How do you grip a protein surface crowded with charges of both signs? Our site, on large ribosomal subunit protein uL30, mixes lysines, arginines and glutamates with a few hydrophobic side chains. Water already solvates those charges well, so a binder must compensate for each one it buries.

Here is the target: MPKKLKIKLVKSPIGYSWDQKDTVKRLGLKKLNQVVIKDDLPQIRGMIRKVKHLVEVEEIEEGGSNA

And here is our starting antibody Fv: VH: QVQLVQSGAEVKKPGASVKVSCKASGYTFTSSAVHWVRQAPGQGLEWMGRIFPSLDMPKYAPRLQDRVTMTRDTSTSTVYMELSSLRSEDTAVYYCARRGGGLQPGKAVWGQGTTVTVSS VL: DVVMTQSPLSLPVTLGQPASISCKSSQSDVHNIGDTSFNWFQQRPGQSPRRLIYKVSNRVSGVPDRFSGSGSGTDFTLKISRVEAEDVGVYYCMQTNFSSSTFGQGTRLEIK

Co-folded model of the target and the binder:
């Protein structure tokens, strides 16, 4: 299974282009500081790149379980 | 099989800059973030920042953000860390590291370290 | 910024006895969805650090089962059930969040 990414909205998309607002919405990010988990796929990385000034990203460790 | 090989030791004067390279092999370079950590003599570990090579998204420790730049060259599978306006307290061993994955989850991979000495 | 506070900073232990190292984070990751990125590292004298524990309680492959991690919120613990001579070194906790990664100050484990 591909690894996953945690994506956090850290800046409001208000005042940015429609395309960037749509991208934030398609990532499932509705409010500031919301975190979503997405598969690490080329299309997801492309969406992150489009809105990299609005989000922060962290890798999720493969294997094991969280305590 | 996963390896991070760093450039050699550097001796610098205060006020200069240093650029340390970290060449990755044995995995898809763009699939994982690369972190930089340093350790001054007799001191603990200090996280300096990380970069996602495919996203060109660096993130820096707040204490260093005005002096550090992290870049990558995907054609050579290499990340770089450049620290400017060097001071004597920047004397340290500099490590690049990435998180494990695939067959060895959780296992971190560290470069061999690059000693940077800042002296007048 | 997140501050990671370890205790004790120096830990002399008799061979074969248990050891326990505490790490407290100045900030809870209460809004985190998914796993907690909390780690323990070991640095033996003259060596590069190595990761022992990831995601709070998961041992890295090859780490002896006498090492265990636990905790949640802001309080985390590394335990060694029976200290061996090879366990001498400095132990660091580390937490990653979206803003940064932060190491604790280190705990020097010594055989007394």
């Amino acid at each position: 299974m591909p690894k996953k990414l945690k994506i956090k909205l850290v800046k409001s998309p208000i005042g940015y282009s429609w395309d960037q607002k749509d991208t934030v919405k398609r990532l499932g990010l509705k409010k500031l500081n919301q975190v979503v988990i997405k598969d690490d796929l080329p299309q997801i990385r492309g969406m992150i790149r489009k809105v990299k000034h609005l989000v922060e990203v962290e890798e999720i460790e493969e294997g094991g379980s969280n305590a | 099989q996963v390896q991070l090989v760093q450039s050699g030791a550097e001796v610098k004067k205060p006020g200069a800059s240093v650029k340390v390279s970290c060449k990755a092999s044995g995995y898809t370079f763009t699939s994982s973030a690369v972190h930089w950590v340093r350790q001054a003599p007799g001191q603990g570990l200090e996280w300096m920042g990380r970069i996602f090579p495919s996203l060109d998204m660096p993130k820096y420790a707040p204490r260093l953000q005005d002096r550090v730049t992290m870049t990558r060259d995907t054609s050579t599978s290499t990340v770089y860390m450049e620290l400017s306006s060097l001071r004597s307290e920047d004397t340290a061993v500099y490590y690049c590291a990435r998180r494990g994955g695939g067959l060895q989850p959780g296992k971190a991979v560290w470069g061999q370290g690059t000693t940077v000495t800042v002296s007048s | 910024d997140v501050v990671m506070t370890q205790s004790p900073l120096s830990l002399p232990v008799t061979l074969g006895q248990p050891a326990s190292i505490s790490c407290k984070s100045s900030q809870s990751d209460v809004h985190n969805i998914g796993d907690t990125s909390f780690n323990w590292f070991q640095q033996r004298p003259g060596q590069s650090p190595r990761r022992l524990i990831y995601k709070v309680s998961n041992r890295v492959s090859g780490v002896p089962d006498r090492f265990s991690g636990s905790g949640s919120g802001t309080d985390f613990t590394l335990k060694i059930s029976r200290v061996e001579a090879e366990d001498v070194g400095v132990y660091y906790c580390m937490q990653t969040n979206f803003s940064s990664s932060t190491f604790g100050q280190g705990t020097r484990l010594e055989i007394k």

Every complex we look at is a computed model, and every outcome is a prediction rather than a measurement. Numbering is sequential along each chain. Binder residues are labeled heavy or light, and the others belong to the target. Each trial is compared with the parent sequence, the best design so far.

## Trial 1

Heavy R99E with heavy A108L is predicted to weaken binding. Heavy R99, in CDR-H3, forms a salt bridge with target E61 and a hydrogen bond to the E59 backbone. Glutamate instead puts a negative charge beside both acids. Heavy position 108 has no lasting contact either way, so repulsion is plausible, though the changes are not separated. We keep neither.

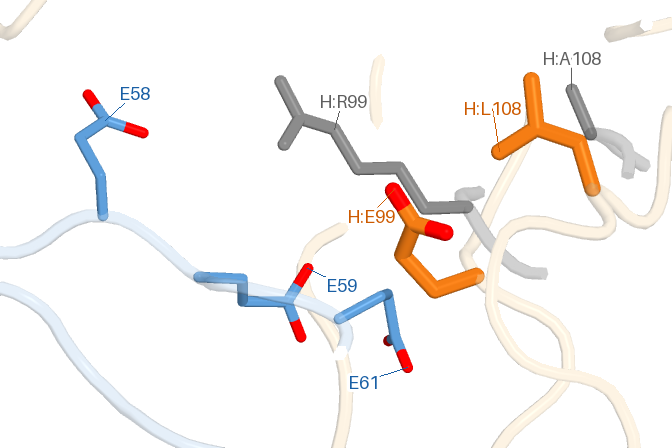
Heavy R99E and A108L with target E58, E59 and E61, showing old side chains in gray, new ones in orange and the target in blue. Throughout, dashed lines are the polar contacts of just the one model drawn; a bond that most other predictions lack is treated as absent in the text.

## Trial 2

Modeling suggests that, with light I33L, the binder roughly retains its affinity. In CDR-L1, both isomers rest against target V35 and I37, so this hydrophobic patch seems to accept either shape. The parent sequence stays.

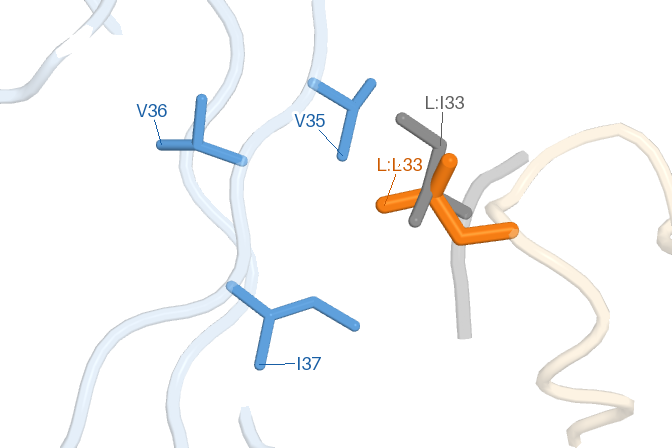
Light I33L with target V35, V36 and I37.

## Trial 3

As a result of heavy L55Q, predicted affinity falls. The CDR-H2 leucine lies against R45 and I48 on a target helix. Glutamine keeps that packing and adds hydrogen bonds, including to R45, but these may not repay the cost of taking an amide out of water. We keep leucine.

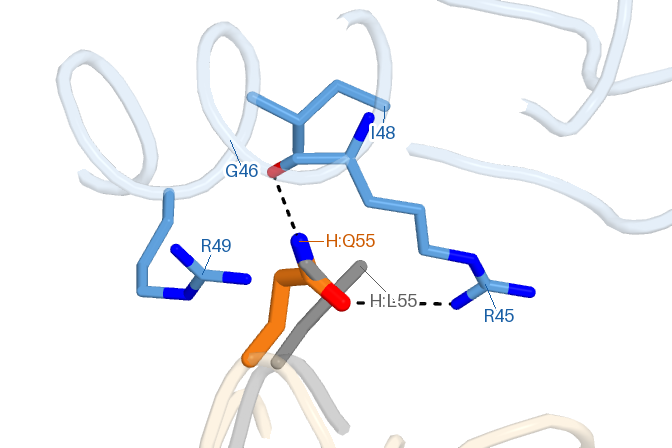
Heavy L55Q with target R45, I48 and R49.

## Trial 4

The light D35N variant is expected to bind much as before. The CDR-L1 aspartate makes a backbone hydrogen bond with target K6, whereas asparagine only grazes K6 and nearby residues. The charge seems dispensable here, but we do not adopt the change.

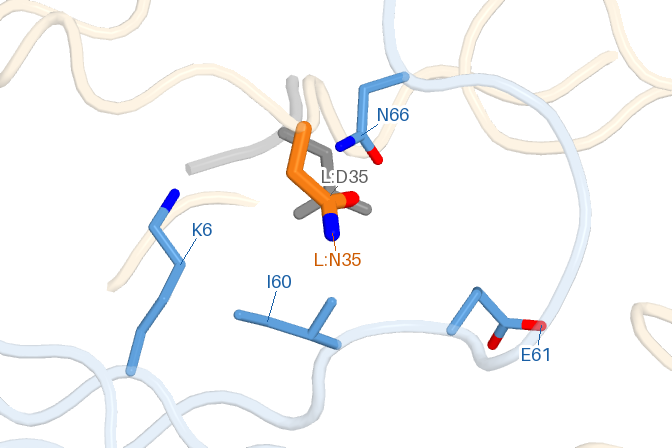
Light D35N with target K6, I60, E61 and N66.

## Trial 5

The computed verdict on heavy R99E with heavy G106S is reduced binding. The arginine's bonds to target E59 and E61 vanish, as does the glycine's glancing contact with E61 and E62. Neither new CDR-H3 residue engages the target steadily. This echoes the first trial, again without isolating a cause, and we discard the pair.

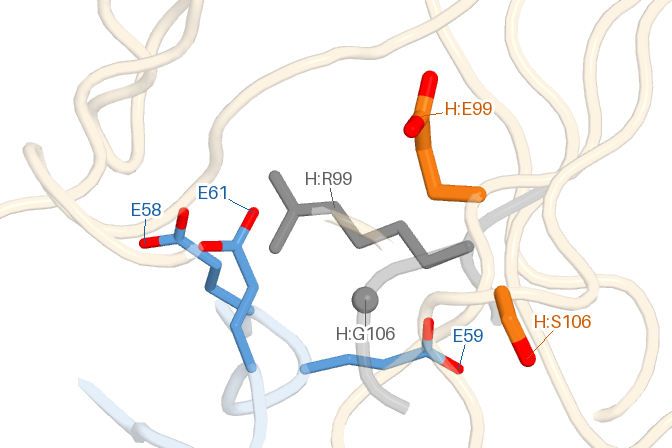
Heavy R99E and G106S with target E58, E59 and E61.

## Trial 6

If we apply heavy R99L alone, predicted binding goes down. Leucine merely brushes target E61, and a new backbone hydrogen bond from heavy G106 to E61 does not make up the difference. Since leucine is neutral, we can infer that losing arginine costs something even without repulsion. Arginine stays.

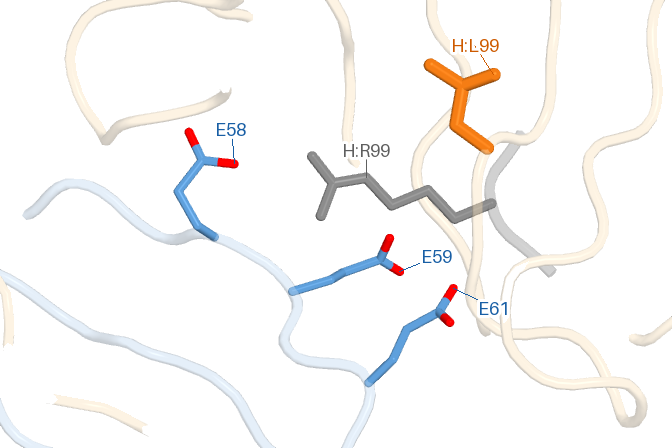
Heavy R99L with target E58, E59 and E61.

## Trial 7

Heavy F52I with light N32D is predicted to strengthen binding. In CDR-H2, phenylalanine spans target V57, E58 and E59, while isoleucine touches only V57. Light position 32 has no stable contact before or after. Elsewhere, light Y54 gains packing against target G63, and light K55 a hydrogen bond to N66. The contacts do not reveal which change helps, and both enter the parent sequence.

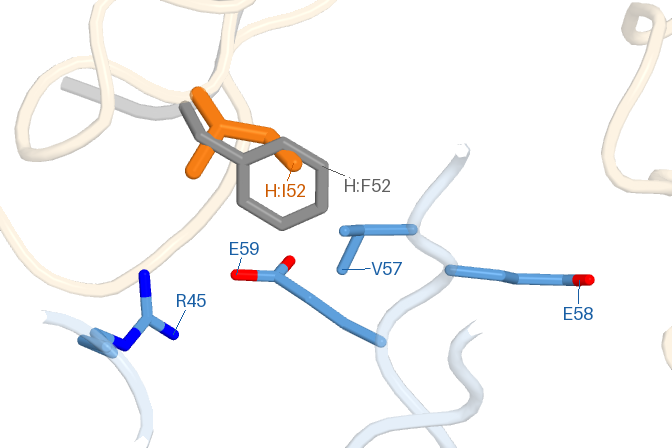
Heavy F52I with target R45, V57, E58 and E59.

## Trial 8

Modeling suggests that, with heavy R50G, the binder loses affinity. This CDR-H2 arginine donates a hydrogen bond to the backbone of target V57. Glycine has no side chain to reach that strand and may also loosen the loop. We retain arginine.

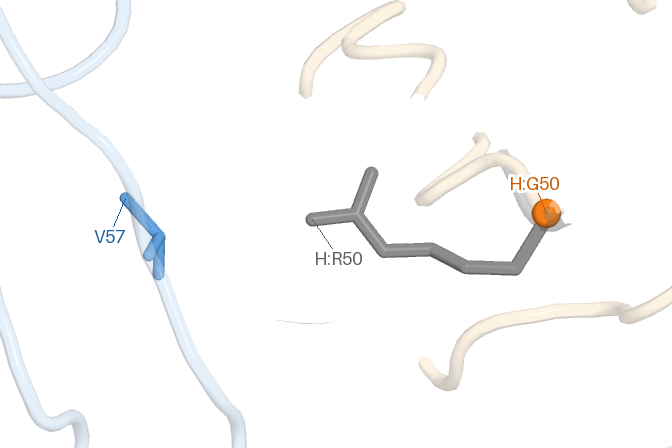
Heavy R50G with target V57.

## Trial 9

As a result of heavy D56Q and light I33D, predicted affinity drops sharply. Heavy position 56 keeps its backbone hydrogen bond with target K52 but forfeits the salt bridge. Light position 33 loses its packing against K6 and I37, perhaps because aspartate prefers water to a partly hydrophobic surface. Either loss could matter, and we reject both changes.

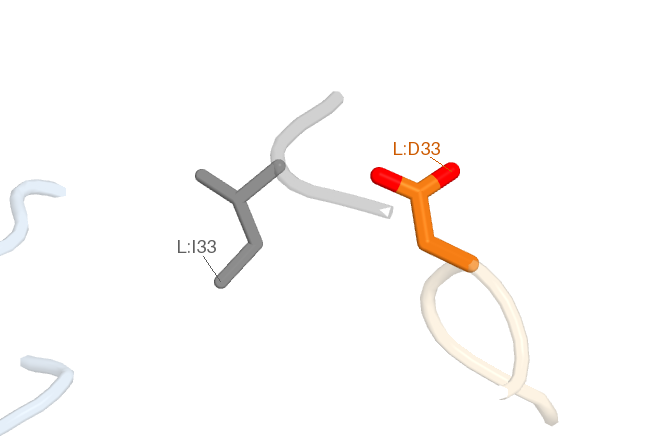
Light I33D, with the old binder laid onto the new pose and no target residue near enough to draw.

## Trial 10

The light T36W variant is expected to bind worse. The CDR-L1 threonine skims target A67, while tryptophan finds no steady partner. Hydrogen bonds from heavy S31 to R45 and light K55 to N66 also disappear, suggesting that the bulky ring disturbs the wider fit. Threonine stays.

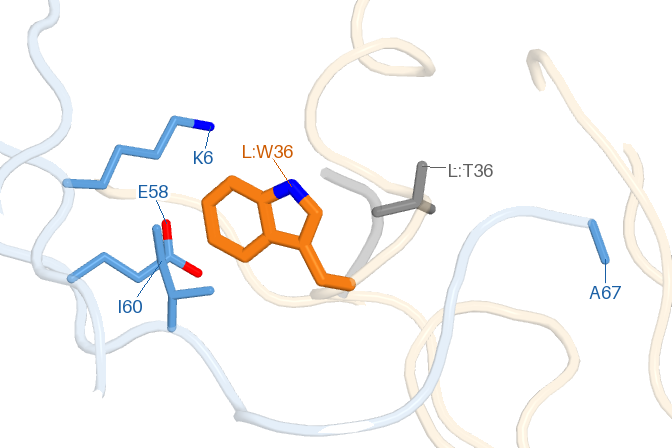
Light T36W with target K6, E58, I60 and A67.

## Trial 11

The computed verdict on heavy S32R is improved binding. Serine, in CDR-H1, hydrogen-bonds to target K3. The longer arginine lies along K3 and reaches E62 for a salt bridge, which apparently outweighs having two positive charges close together. Heavy G102 and light H31 also gain hydrogen bonds, although heavy D56 loses its salt bridge. We carry this change forward.

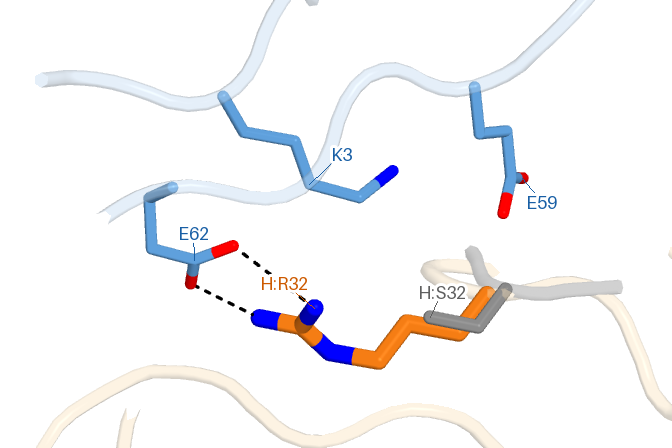
Heavy S32R with target K3, E59 and E62.

## Trial 12

If we apply heavy G102E and light V56A, predicted binding stays about flat. The first gives up a backbone hydrogen bond with target E62, and the second most of its contact with A67. New packing elsewhere, including light T96 against E58, may compensate. Neither change is kept.

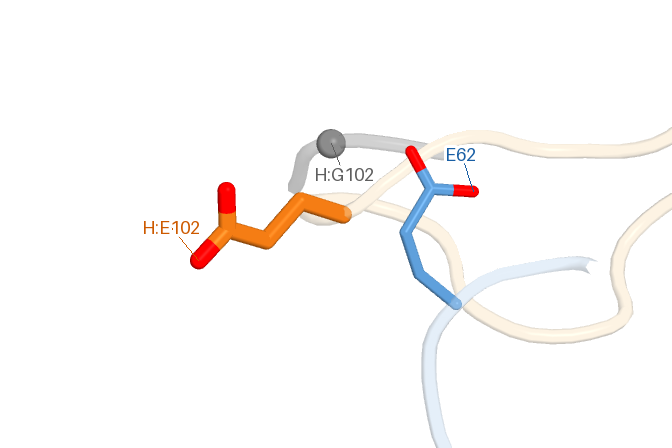
Heavy G102E with target E62.

## Trial 13

Heavy K59R leaves predicted binding essentially unchanged. In this model of the parent sequence, the CDR-H2 lysine hardly reaches target E56, while arginine forms a salt bridge. Lysine makes that same bridge in the starting complex, so the two may be interchangeable. We keep lysine.

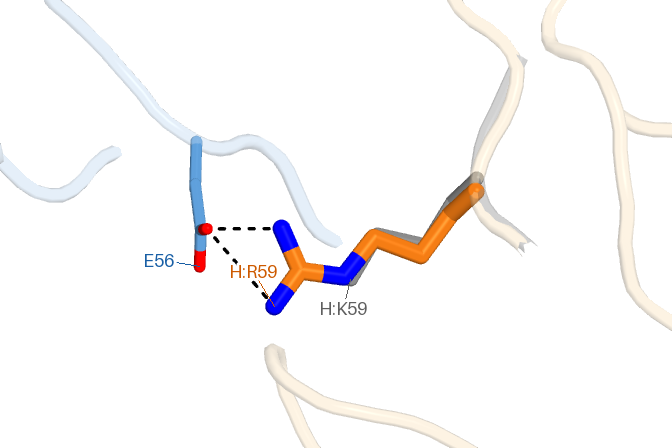
Heavy K59R with target E56.

## Trial 14

Modeling suggests that, with light I33L and light S99P, the binder gains affinity. Leucine covers target V35 and I37, where isoleucine in this parent sequence meets only I37. In CDR-L3, proline settles against E56, where serine had no regular contact, and may stiffen the loop. Leucine alone made little difference earlier, but in another background, so credit goes to the pair. Both join the parent sequence.

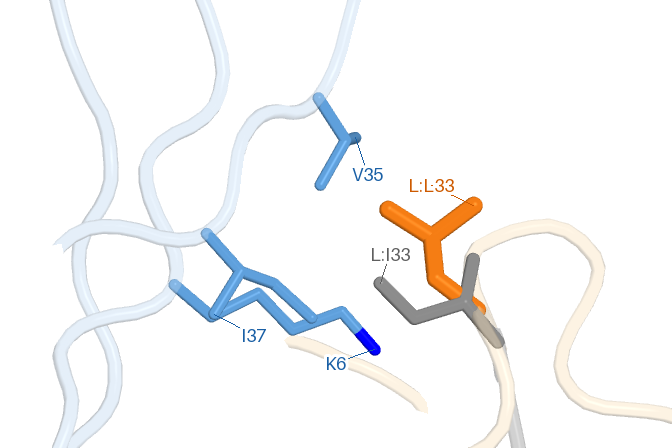
Light I33L with target K6, V35 and I37.

## Trial 15

As a result of heavy G102K, predicted affinity is neither clearly gained nor lost. The glycine's backbone hydrogen bond with target E62 gives way to a faint contact. Neither charge tried here engages E62 firmly, so simply being near an acid seems insufficient. Glycine stays.

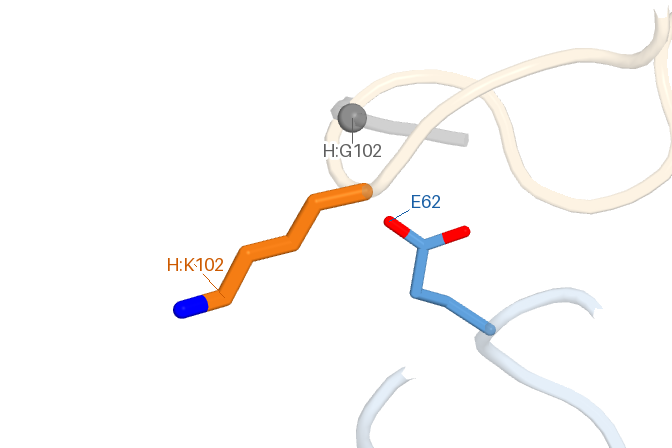
Heavy G102K with target E62.

## Trial 16

The variant with heavy S54I and light P99V is expected to bind far worse. Isoleucine still touches target R45 but lacks the hydroxyl that hydrogen-bonded to it. Valine loses proline's contact with E56, along with the ring's backbone constraint. We cannot apportion the damage, and we keep neither change.

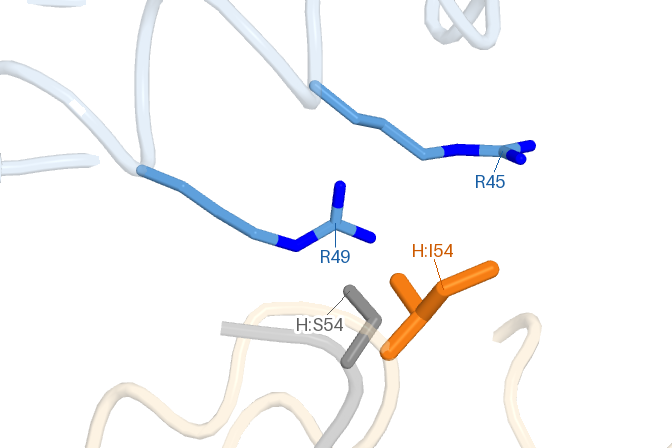
Heavy S54I with target R45 and R49.

## Trial 17

The computed verdict on heavy R99I is greatly reduced binding. By now the arginine only grazes target E59 and E61, so isoleucine's lack of contact hardly explains so large a drop. However, salt bridges from heavy R32 to E62 and heavy R50 to E58 also break. Arginine may support the arrangement around this acidic stretch, and we retain it.

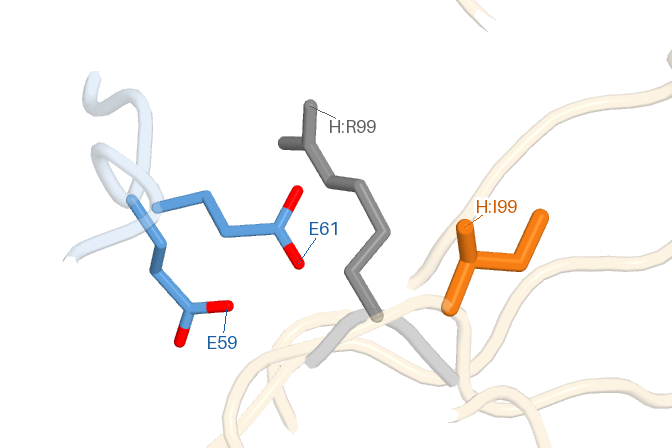
Heavy R99I with target E59 and E61.

## What this target wants

The best design comes from trial 14 and is predicted to bind far better than the start, with a confidently modeled interface. It carries heavy S32R and F52I, and light N32D, I33L and S99P.

Here is its sequence: VH: QVQLVQSGAEVKKPGASVKVSCKASGYTFTSRAVHWVRQAPGQGLEWMGRIIPSLDMPKYAPRLQDRVTMTRDTSTSTVYMELSSLRSEDTAVYYCARRGGGLQPGKAVWGQGTTVTVSS VL: DVVMTQSPLSLPVTLGQPASISCKSSQSDVHDLGDTSFNWFQQRPGQSPRRLIYKVSNRVSGVPDRFSGSGSGTDFTLKISRVEAEDVGVYYCMQTNFPSSTFGQGTRLEIK

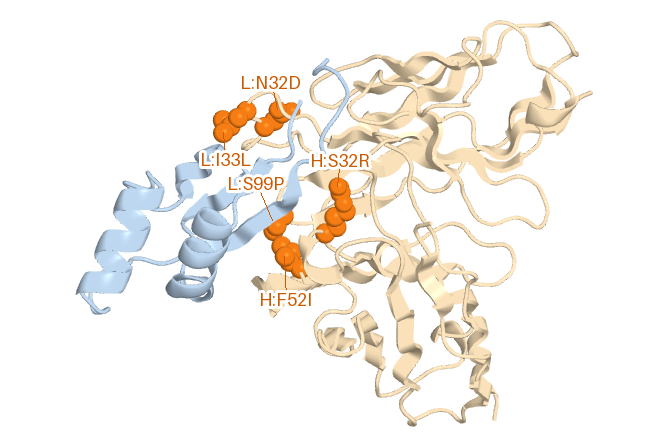
The whole final complex, with the target in pale blue, the binder in pale orange and side chains that differ from the start as orange spheres.

The predictions favor arginine at heavy positions 32, 50 and 99, facing the target's acidic stretch from V57 to E62. Against the helix, they favor leucine at heavy 55 and probably a small hydrogen-bonding serine at heavy 54. Along the strands, the preferred design uses nonpolar packing: heavy I52 on V57, light L33 on V35 and I37, and light P99 on E56, though each arrived as part of a pair. Light F98 also packs broadly there but was never varied.

The predictions argue against acidic or aliphatic residues at heavy 99, glycine at heavy 50, glutamine at heavy 55, tryptophan at light 36 and possibly aspartate at light 33. Overall, they favor positive side chains placed to reach the target's acids, with hydrophobic packing preserved around them.